User: Which surface of the target does this binder cover?

Model: The target is a putative beta-lactamase-inhibitor-like PepSY-like domain-containing protein from Bacteroidota. The binder lies across a face built mostly of strands, where acidic side chains mix with leucines, isoleucines and lysines. All structures and outcomes here are computed, not measured.

User: The target sequence is MKKTTLIIFGLLTTTGLLAQTKPNKNIPAVVQNAFTKQYPTVKSVKWDKEETDFEASFDLNGLDNSALFDAKGNLLETETEIKELPKEILAYIKAKYPNQKITESAKITNAKGQVSYEAEIKGKDLIFDSKGAFLKEIKK

The starting minibinder, 63 residues long, is SYLRYKLLRRMMLFLRQNGASMTPAQMRERNARRARDFRRRKGLGTENFDAAVEDAIDRYLSQ

In silico complex, binder last:
Amino acid sequence: MKKTTLIIFGLLTTTGLLAQTKPNKNIPAVVQNAFTKQYPTVKSVKWDKEETDFEASFDLNGLDNSALFDAKGNLLETETEIKELPKEILAYIKAKYPNQKITESAKITNAKGQVSYEAEIKGKDLIFDSKGAFLKEIKK
Amino acid sequence: SYLRYKLLRRMMLFLRQNGASMTPAQMRERNARRARDFRRRKGLGTENFDAAVEDAIDRYLSQ
């Protein structure tokens, strides 16, 4: 007697809401596996292709995150929204731009594990190293 | 402008991987294409990234 496949139905219910992200046919398996290894608790991810690289956008603990992978699954860069910048950075911004609000704050980690910080104020982004020293501004 | 710095970082990654075999004009063309694609994918309509393209090239050449 023939066995009807019940397994097919289980694949349709894995939409990324239950315990793991939905497989994405446009993203290499090695990249998706690298993502799951790096972020085992994330259930939902949005993928974007950037030339030969792949960006994962996701929520982690209520904060916006992105991670960029190459086609071989190597992590190239992460960016995490943060609620509060290090106090040295806050002091710098308050002294130099006392009348401006910080509208976005992020922690950026490169492929070598080096950390930098970004603070957005009106009209510019301010970049700091891992010790809170000012590196540069990026202006419109 | 949050996305502006992200684009700059992506342009730098590209130049570090490929820039040794390129003229500044080639760097500009490739990163301008990257900026147009980025703008389209992120829904950034009229945002101008010319300064970010030049900043990436200047940073790469000064290393």

How do they meet?

Model: Mainly through the first of the binder's three helices. Its Tyr5 rests on target Ile108, Glu118, Ile127 and Ile138, while its Lys6, Arg9 and Arg10 form salt bridges with target glutamates.

User: What happens to the binder with asparagine in place of Tyr2 and methionine in place of Arg9?

Model: Predicted affinity falls. At the start, Tyr2 lies against target Glu79, and Arg9 pairs with target Glu77 and Glu79. Methionine cannot form those salt bridges, a plausible cost, but the mutant cannot be placed reliably. The start remains the current lead, the design each mutant is built on and compared with.

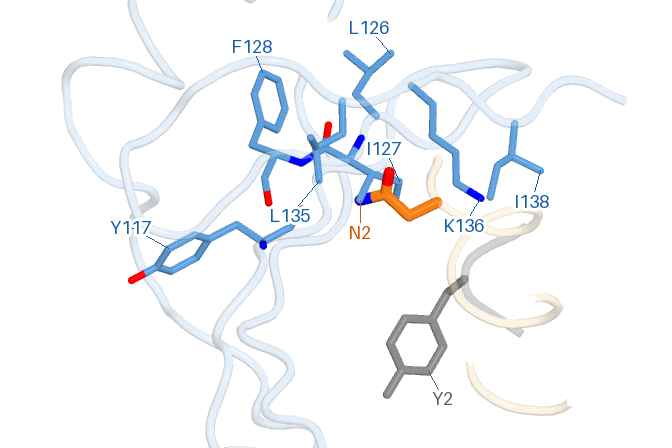
Asparagine in place of Tyr2, overlaid on the earlier pose with target Tyr117, Ile127 and Ile138; the old side chain is gray, the new one orange and target residues blue. Dashes in these pictures mark polar contacts in a single prediction; some don't hold up in repeat predictions, and the text doesn't count them.

User: And serine in place of Tyr5, lysine in place of Arg30 and serine in place of Phe38?

Model: This mutant is less likely to bind, by the model, and its position is uncertain. Serine is probably too small to cover the target isoleucines beneath Tyr5. Phe38 has no stable target contact, though it could support the binder's fold.

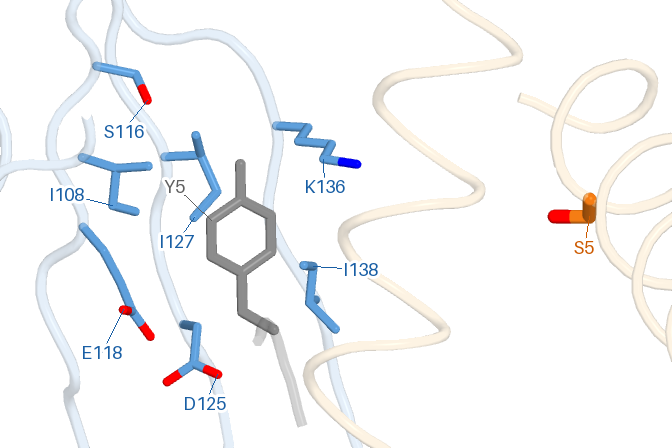
Serine in place of Tyr5, overlaid on the earlier pose with target Ile108, Ile127 and Ile138.

User: What about valine in place of Arg30, alanine in place of Arg34 and glutamate in place of Arg59?

Model: The modelled interface deteriorates, leaving no dependable arrangement to inspect. Arg30 and Arg34, on the second helix, only graze target Glu51, and Arg59, on the third, sits near target Lys136. These contacts explain little, though losing positive charge may hurt against an acidic face.

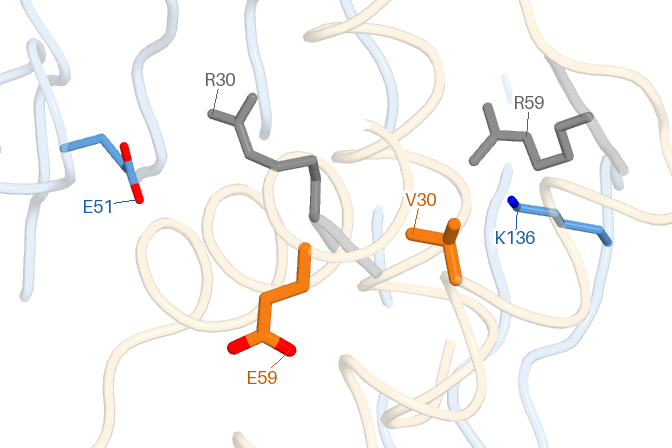
Glutamate in place of Arg59 and valine in place of Arg30, overlaid on the earlier pose with target Glu51 and Lys136.

User: Arginine in place of Lys6, tyrosine in place of Leu8 and methionine in place of Lys42?

Model: Predicted affinity drops. Originally, both lysines pair with target Glu55, Lys42 also reaches target Asp48, and Leu8 touches target Ile138. Disturbing those salt bridges may matter, but the new contacts are unclear and no substitution is isolated.

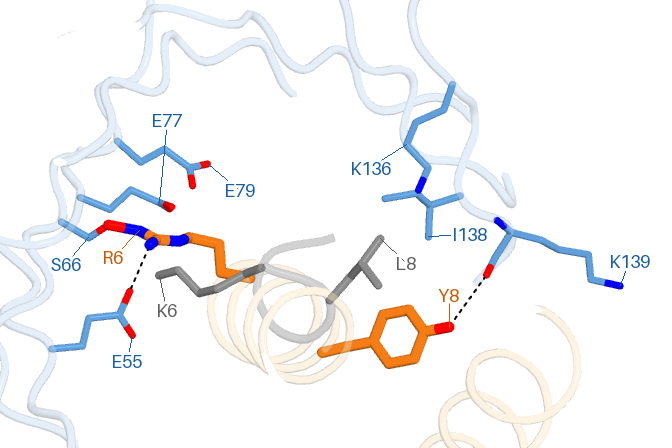
Arginine in place of Lys6 and tyrosine in place of Leu8, with target Glu55, Ser66 and Ile138.

User: How about arginine in place of Tyr2 and valine in place of Arg59?

Model: Predicted affinity rises sharply, and this becomes the current lead. Where tyrosine simply leans on target Glu79, Arg2 forms salt bridges with target Glu79 and Glu104 and lies against Ala106 and Glu118. Val59 makes no lasting contact but removes a positive charge near target Lys136. Both substitutions plausibly improve the charge match.

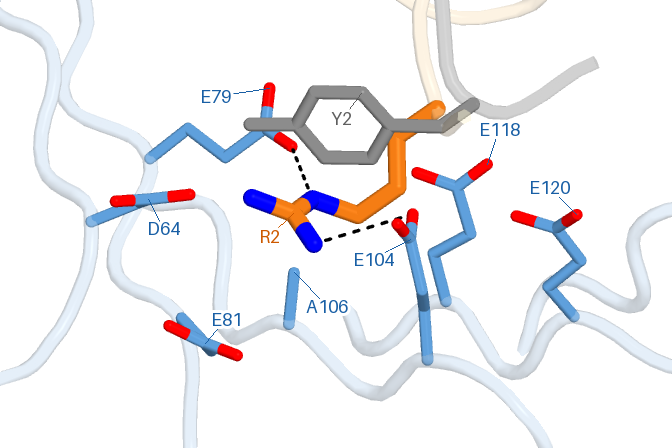
Arginine in place of Tyr2, with target Glu79, Glu104 and Glu118.

User: What comes of tyrosine in place of Leu8, arginine in place of Gln17 and arginine in place of Pro24?

Model: The modelled interface improves, so all three join the current lead. Leu8 only brushes the target, whereas Tyr8 hydrogen-bonds to its Lys136 and rests on its Ile138. Arg17 pairs with target Asp53, where glutamine has no regular partner. Position 24 stays out of contact, so the other two are likelier contributors.

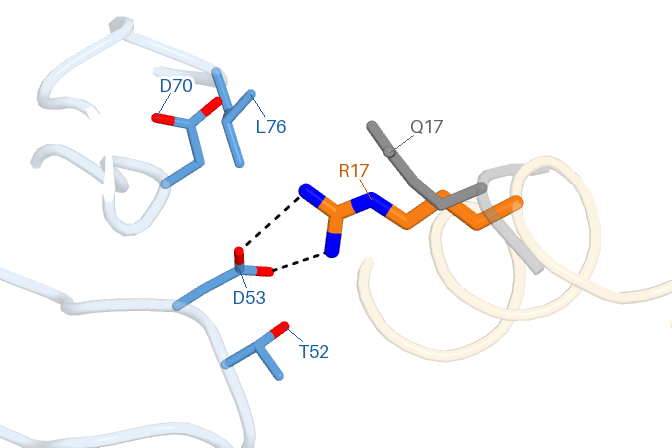
Arginine in place of Gln17, with target Asp53, Asp70 and Leu76.

User: And valine in place of Arg4 with tyrosine in place of Arg17?

Model: Binding becomes less likely, by the model. Arg4's salt bridge to target Asp125 and Arg17's to target Asp53 both vanish. Valine keeps only target Lys140, and tyrosine skims target Leu76. Either lost charge pair could be responsible.

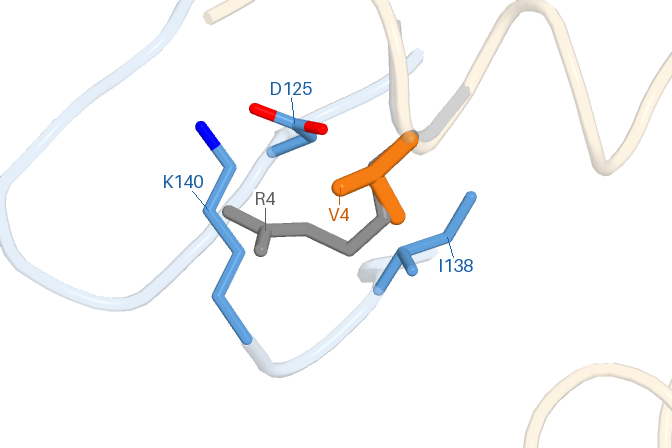
Valine in place of Arg4, with target Asp125, Ile138 and Lys140.

User: Leucine in place of Tyr5, histidine in place of Arg9 and leucine in place of Val59?

Model: The modelled interface deteriorates badly. Leu5 lacks tyrosine's hydrogen bond to target Ser116 and its contact with target Ile108 and Ile138. His9 hydrogen-bonds to target Glu118 but gives up the salt bridges to Glu77 and Glu79. Leu59 has no stable contact, so the first-helix losses seem the likelier cause.

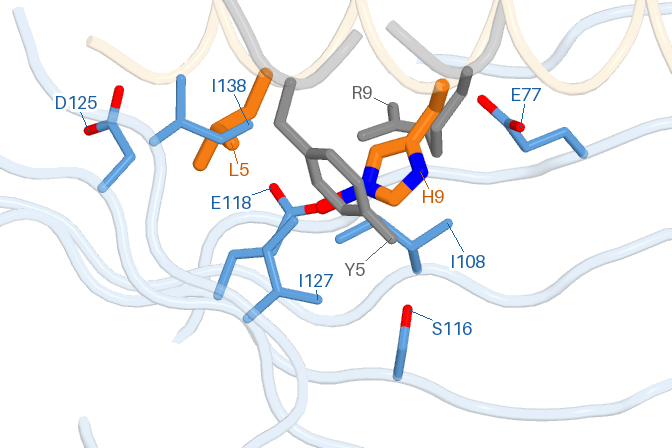
Leucine in place of Tyr5 and histidine in place of Arg9, with target Glu77, Ile108 and Glu118.

User: What about asparagine in place of Arg2 and tyrosine in place of Arg17?

Model: Predicted affinity falls steeply. In the current lead, Arg2 pairs with target Asp64, Glu79 and Glu104. Short, neutral asparagine manages only a backbone hydrogen bond with Glu104 and contact with target Glu118. Tyr17 again forfeits target Asp53, so both may contribute.

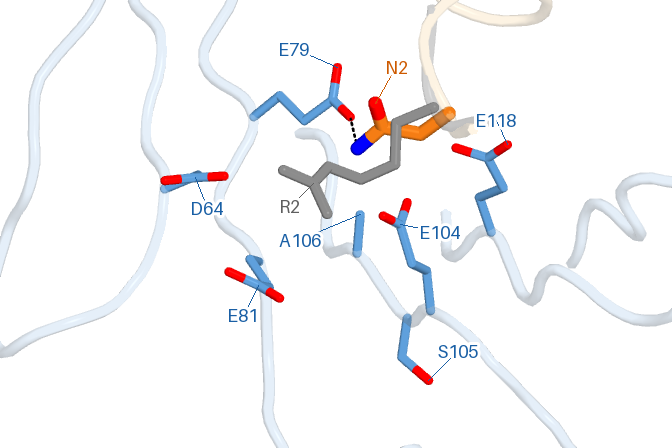
Asparagine in place of Arg2, with target Asp64, Glu79 and Glu104.

User: Lysine in place of Arg34 and histidine in place of Lys42?

Model: Predicted affinity holds about level, and the current lead stays. Lys34 keeps the salt bridge to target Glu51 and adds Glu50, while His42 lets go of target Asp48 and Glu55. The effects may cancel, or both may be minor.

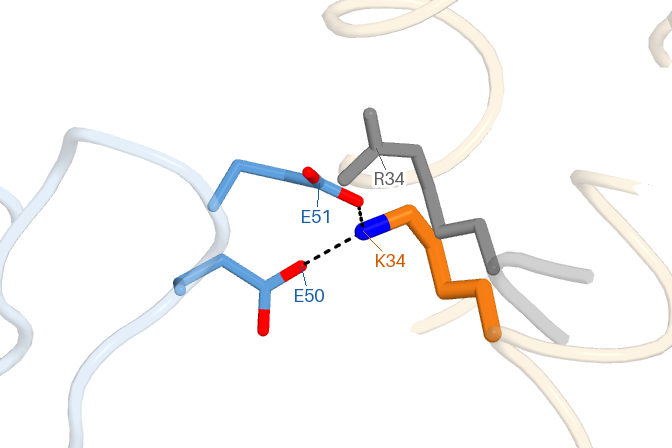
Lysine in place of Arg34, with target Glu50 and Glu51.

User: How does a mutant fare with histidine in place of Arg2, tryptophan in place of Arg17 and glutamine in place of Asp55?

Model: It is far less likely to bind, by the model. His2 hydrogen-bonds to target Glu104 without arginine's salt bridges, and Trp17 loses target Asp53. Gln55 trades charge pairs with target Lys136 and Lys139 for contact with Ile138 and the Glu137 backbone. Largely neutral side chains seem poor replacements here, though their shares cannot be separated.

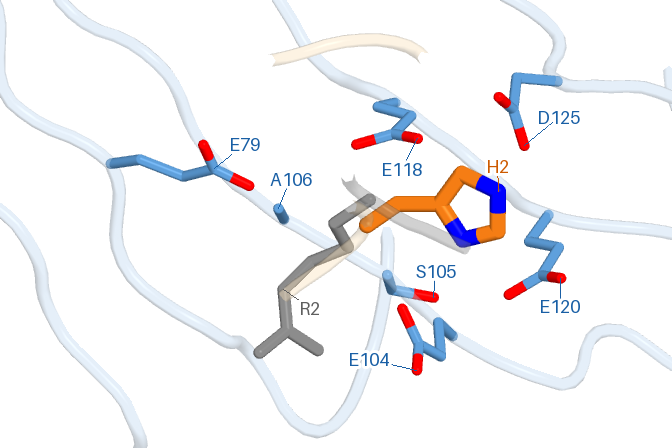
Histidine in place of Arg2, with target Glu79, Glu104 and Glu118.

User: And histidine in place of Tyr5 with tryptophan in place of Asn48?

Model: The modelled interface deteriorates. His5 hydrogen-bonds to target Glu118 and keeps Ile127 and Ile138, but misses Ile108 and Ser116. In a binder loop, Asn48 hardly reaches the target, while Trp48 meets its Ile138 and the backbone of Lys139. That gain may fail to offset the smaller ring at position 5.

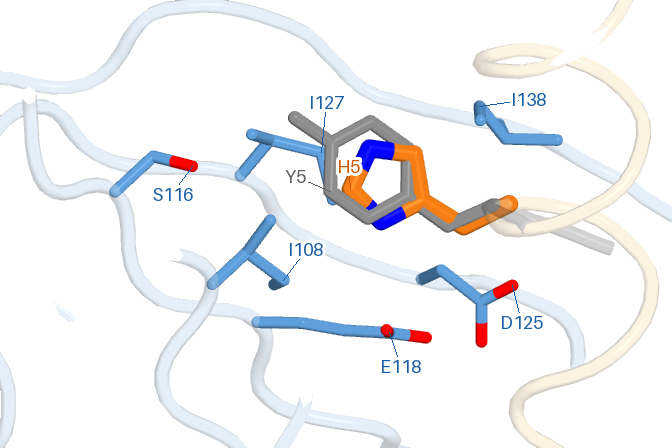
Histidine in place of Tyr5, with target Ile108, Ser116 and Glu118.

User: Methionine in place of Arg34, glycine in place of Thr46 and glutamate in place of Ala51?

Model: Predicted affinity is essentially unchanged, so none is kept. Met34 touches target Glu51 without the salt bridge, position 46 stays uninvolved, and the new glutamate loses alanine's contacts with target Lys139 and Lys140. The lost interactions appear dispensable.

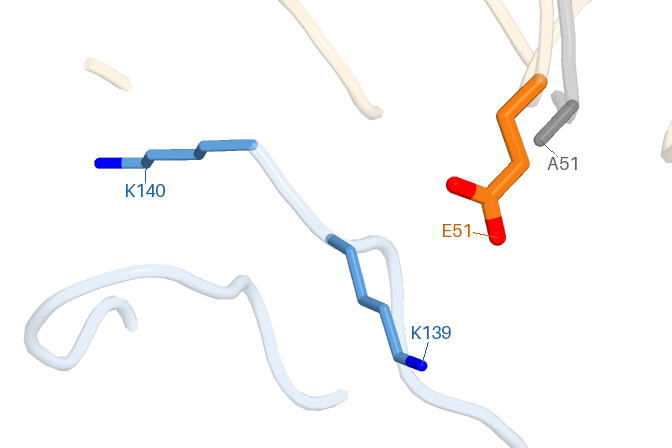
Glutamate in place of Ala51, with target Lys139 and Lys140.

User: What about arginine in place of Leu13, tyrosine in place of Arg30 and aspartate in place of Ala51?

Model: Binding is about as likely as before, by the model, and the current lead stands. Leu13 only skims the target, whereas Arg13 lies on its Leu68 and Leu76 and pairs with Glu77. Asp51 loses target Lys139 and Lys140, and position 30 remains without a partner. The new contacts bring no net gain.

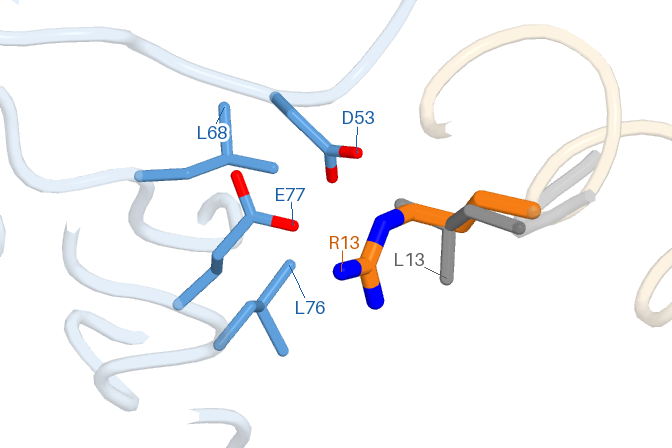
Arginine in place of Leu13, with target Leu68, Leu76 and Glu77.

User: Glutamate in place of Leu13 and histidine in place of Arg41?

Model: There is a large fall in predicted affinity. Direct contacts hardly explain it: Leu13 grazes target Asp53, Leu68 and Leu76, Arg41 grazes target Lys49 and Glu50, and neither replacement holds a contact. Repulsion of Glu13 by target Asp53 and Glu77 is one possibility.

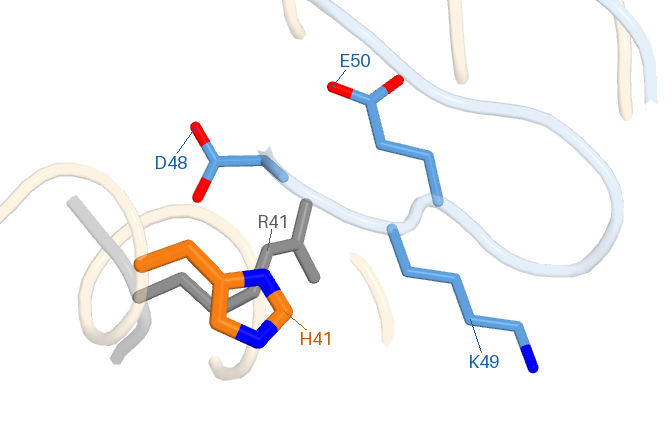
Histidine in place of Arg41, with target Asp48, Lys49 and Glu50.

User: And serine in place of Ala51 with threonine in place of Asp55?

Model: The modelled interface is about as good as before, and neither is carried forward. Ser51 loses target Lys140 but hydrogen-bonds to the backbone of Lys139. Thr55 gives up salt bridges with target Lys136 and Lys139, suggesting they are not essential.

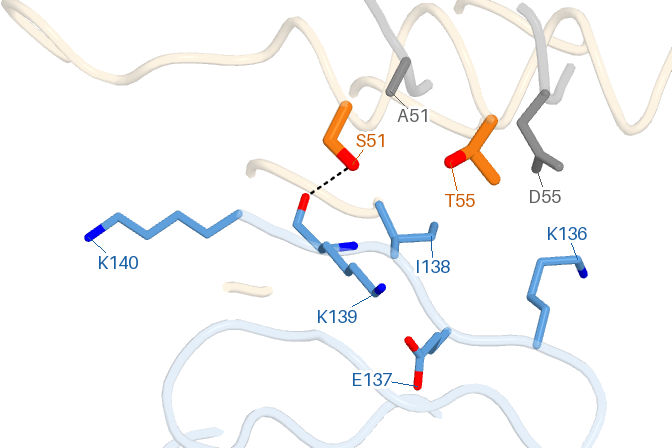
Serine in place of Ala51 and threonine in place of Asp55, with target Lys136, Lys139 and Lys140.

User: Which design ranks best overall?

Model: The one carrying Arg2, Tyr8, Arg17, Arg24 and Val59, with predicted affinity far above the start and a confidently modelled interface. Its sequence is SRLRYKLYRRMMLFLRRNGASMTRAQMRERNARRARDFRRRKGLGTENFDAAVEDAIDVYLSQ

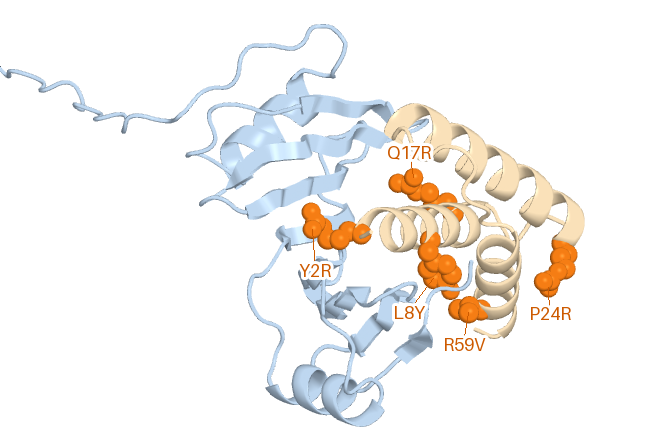
The whole final complex, with the target pale blue, the binder pale orange and side chains that differ from the start as orange spheres.

User: What does this target want from a binder?

Model: The predictions favor a positively charged first helix, although substitutions come in groups, so individual roles are inferred. Arginine suits position 2, among target Asp64, Glu79 and Glu104. Binder Arg4, Arg9 and Arg17 meet further acidic partners, supported by Lys6 and Arg10. Tyrosine suits position 5, covering the target's isoleucines while reaching its Ser116, and may help at position 8.

The predictions argue against removing the charge at binder positions 2, 4, 9 and 17, shrinking Tyr5, or, more tentatively, putting an acid at position 13. Binder positions 34, 42, 51 and 55 appear more tolerant.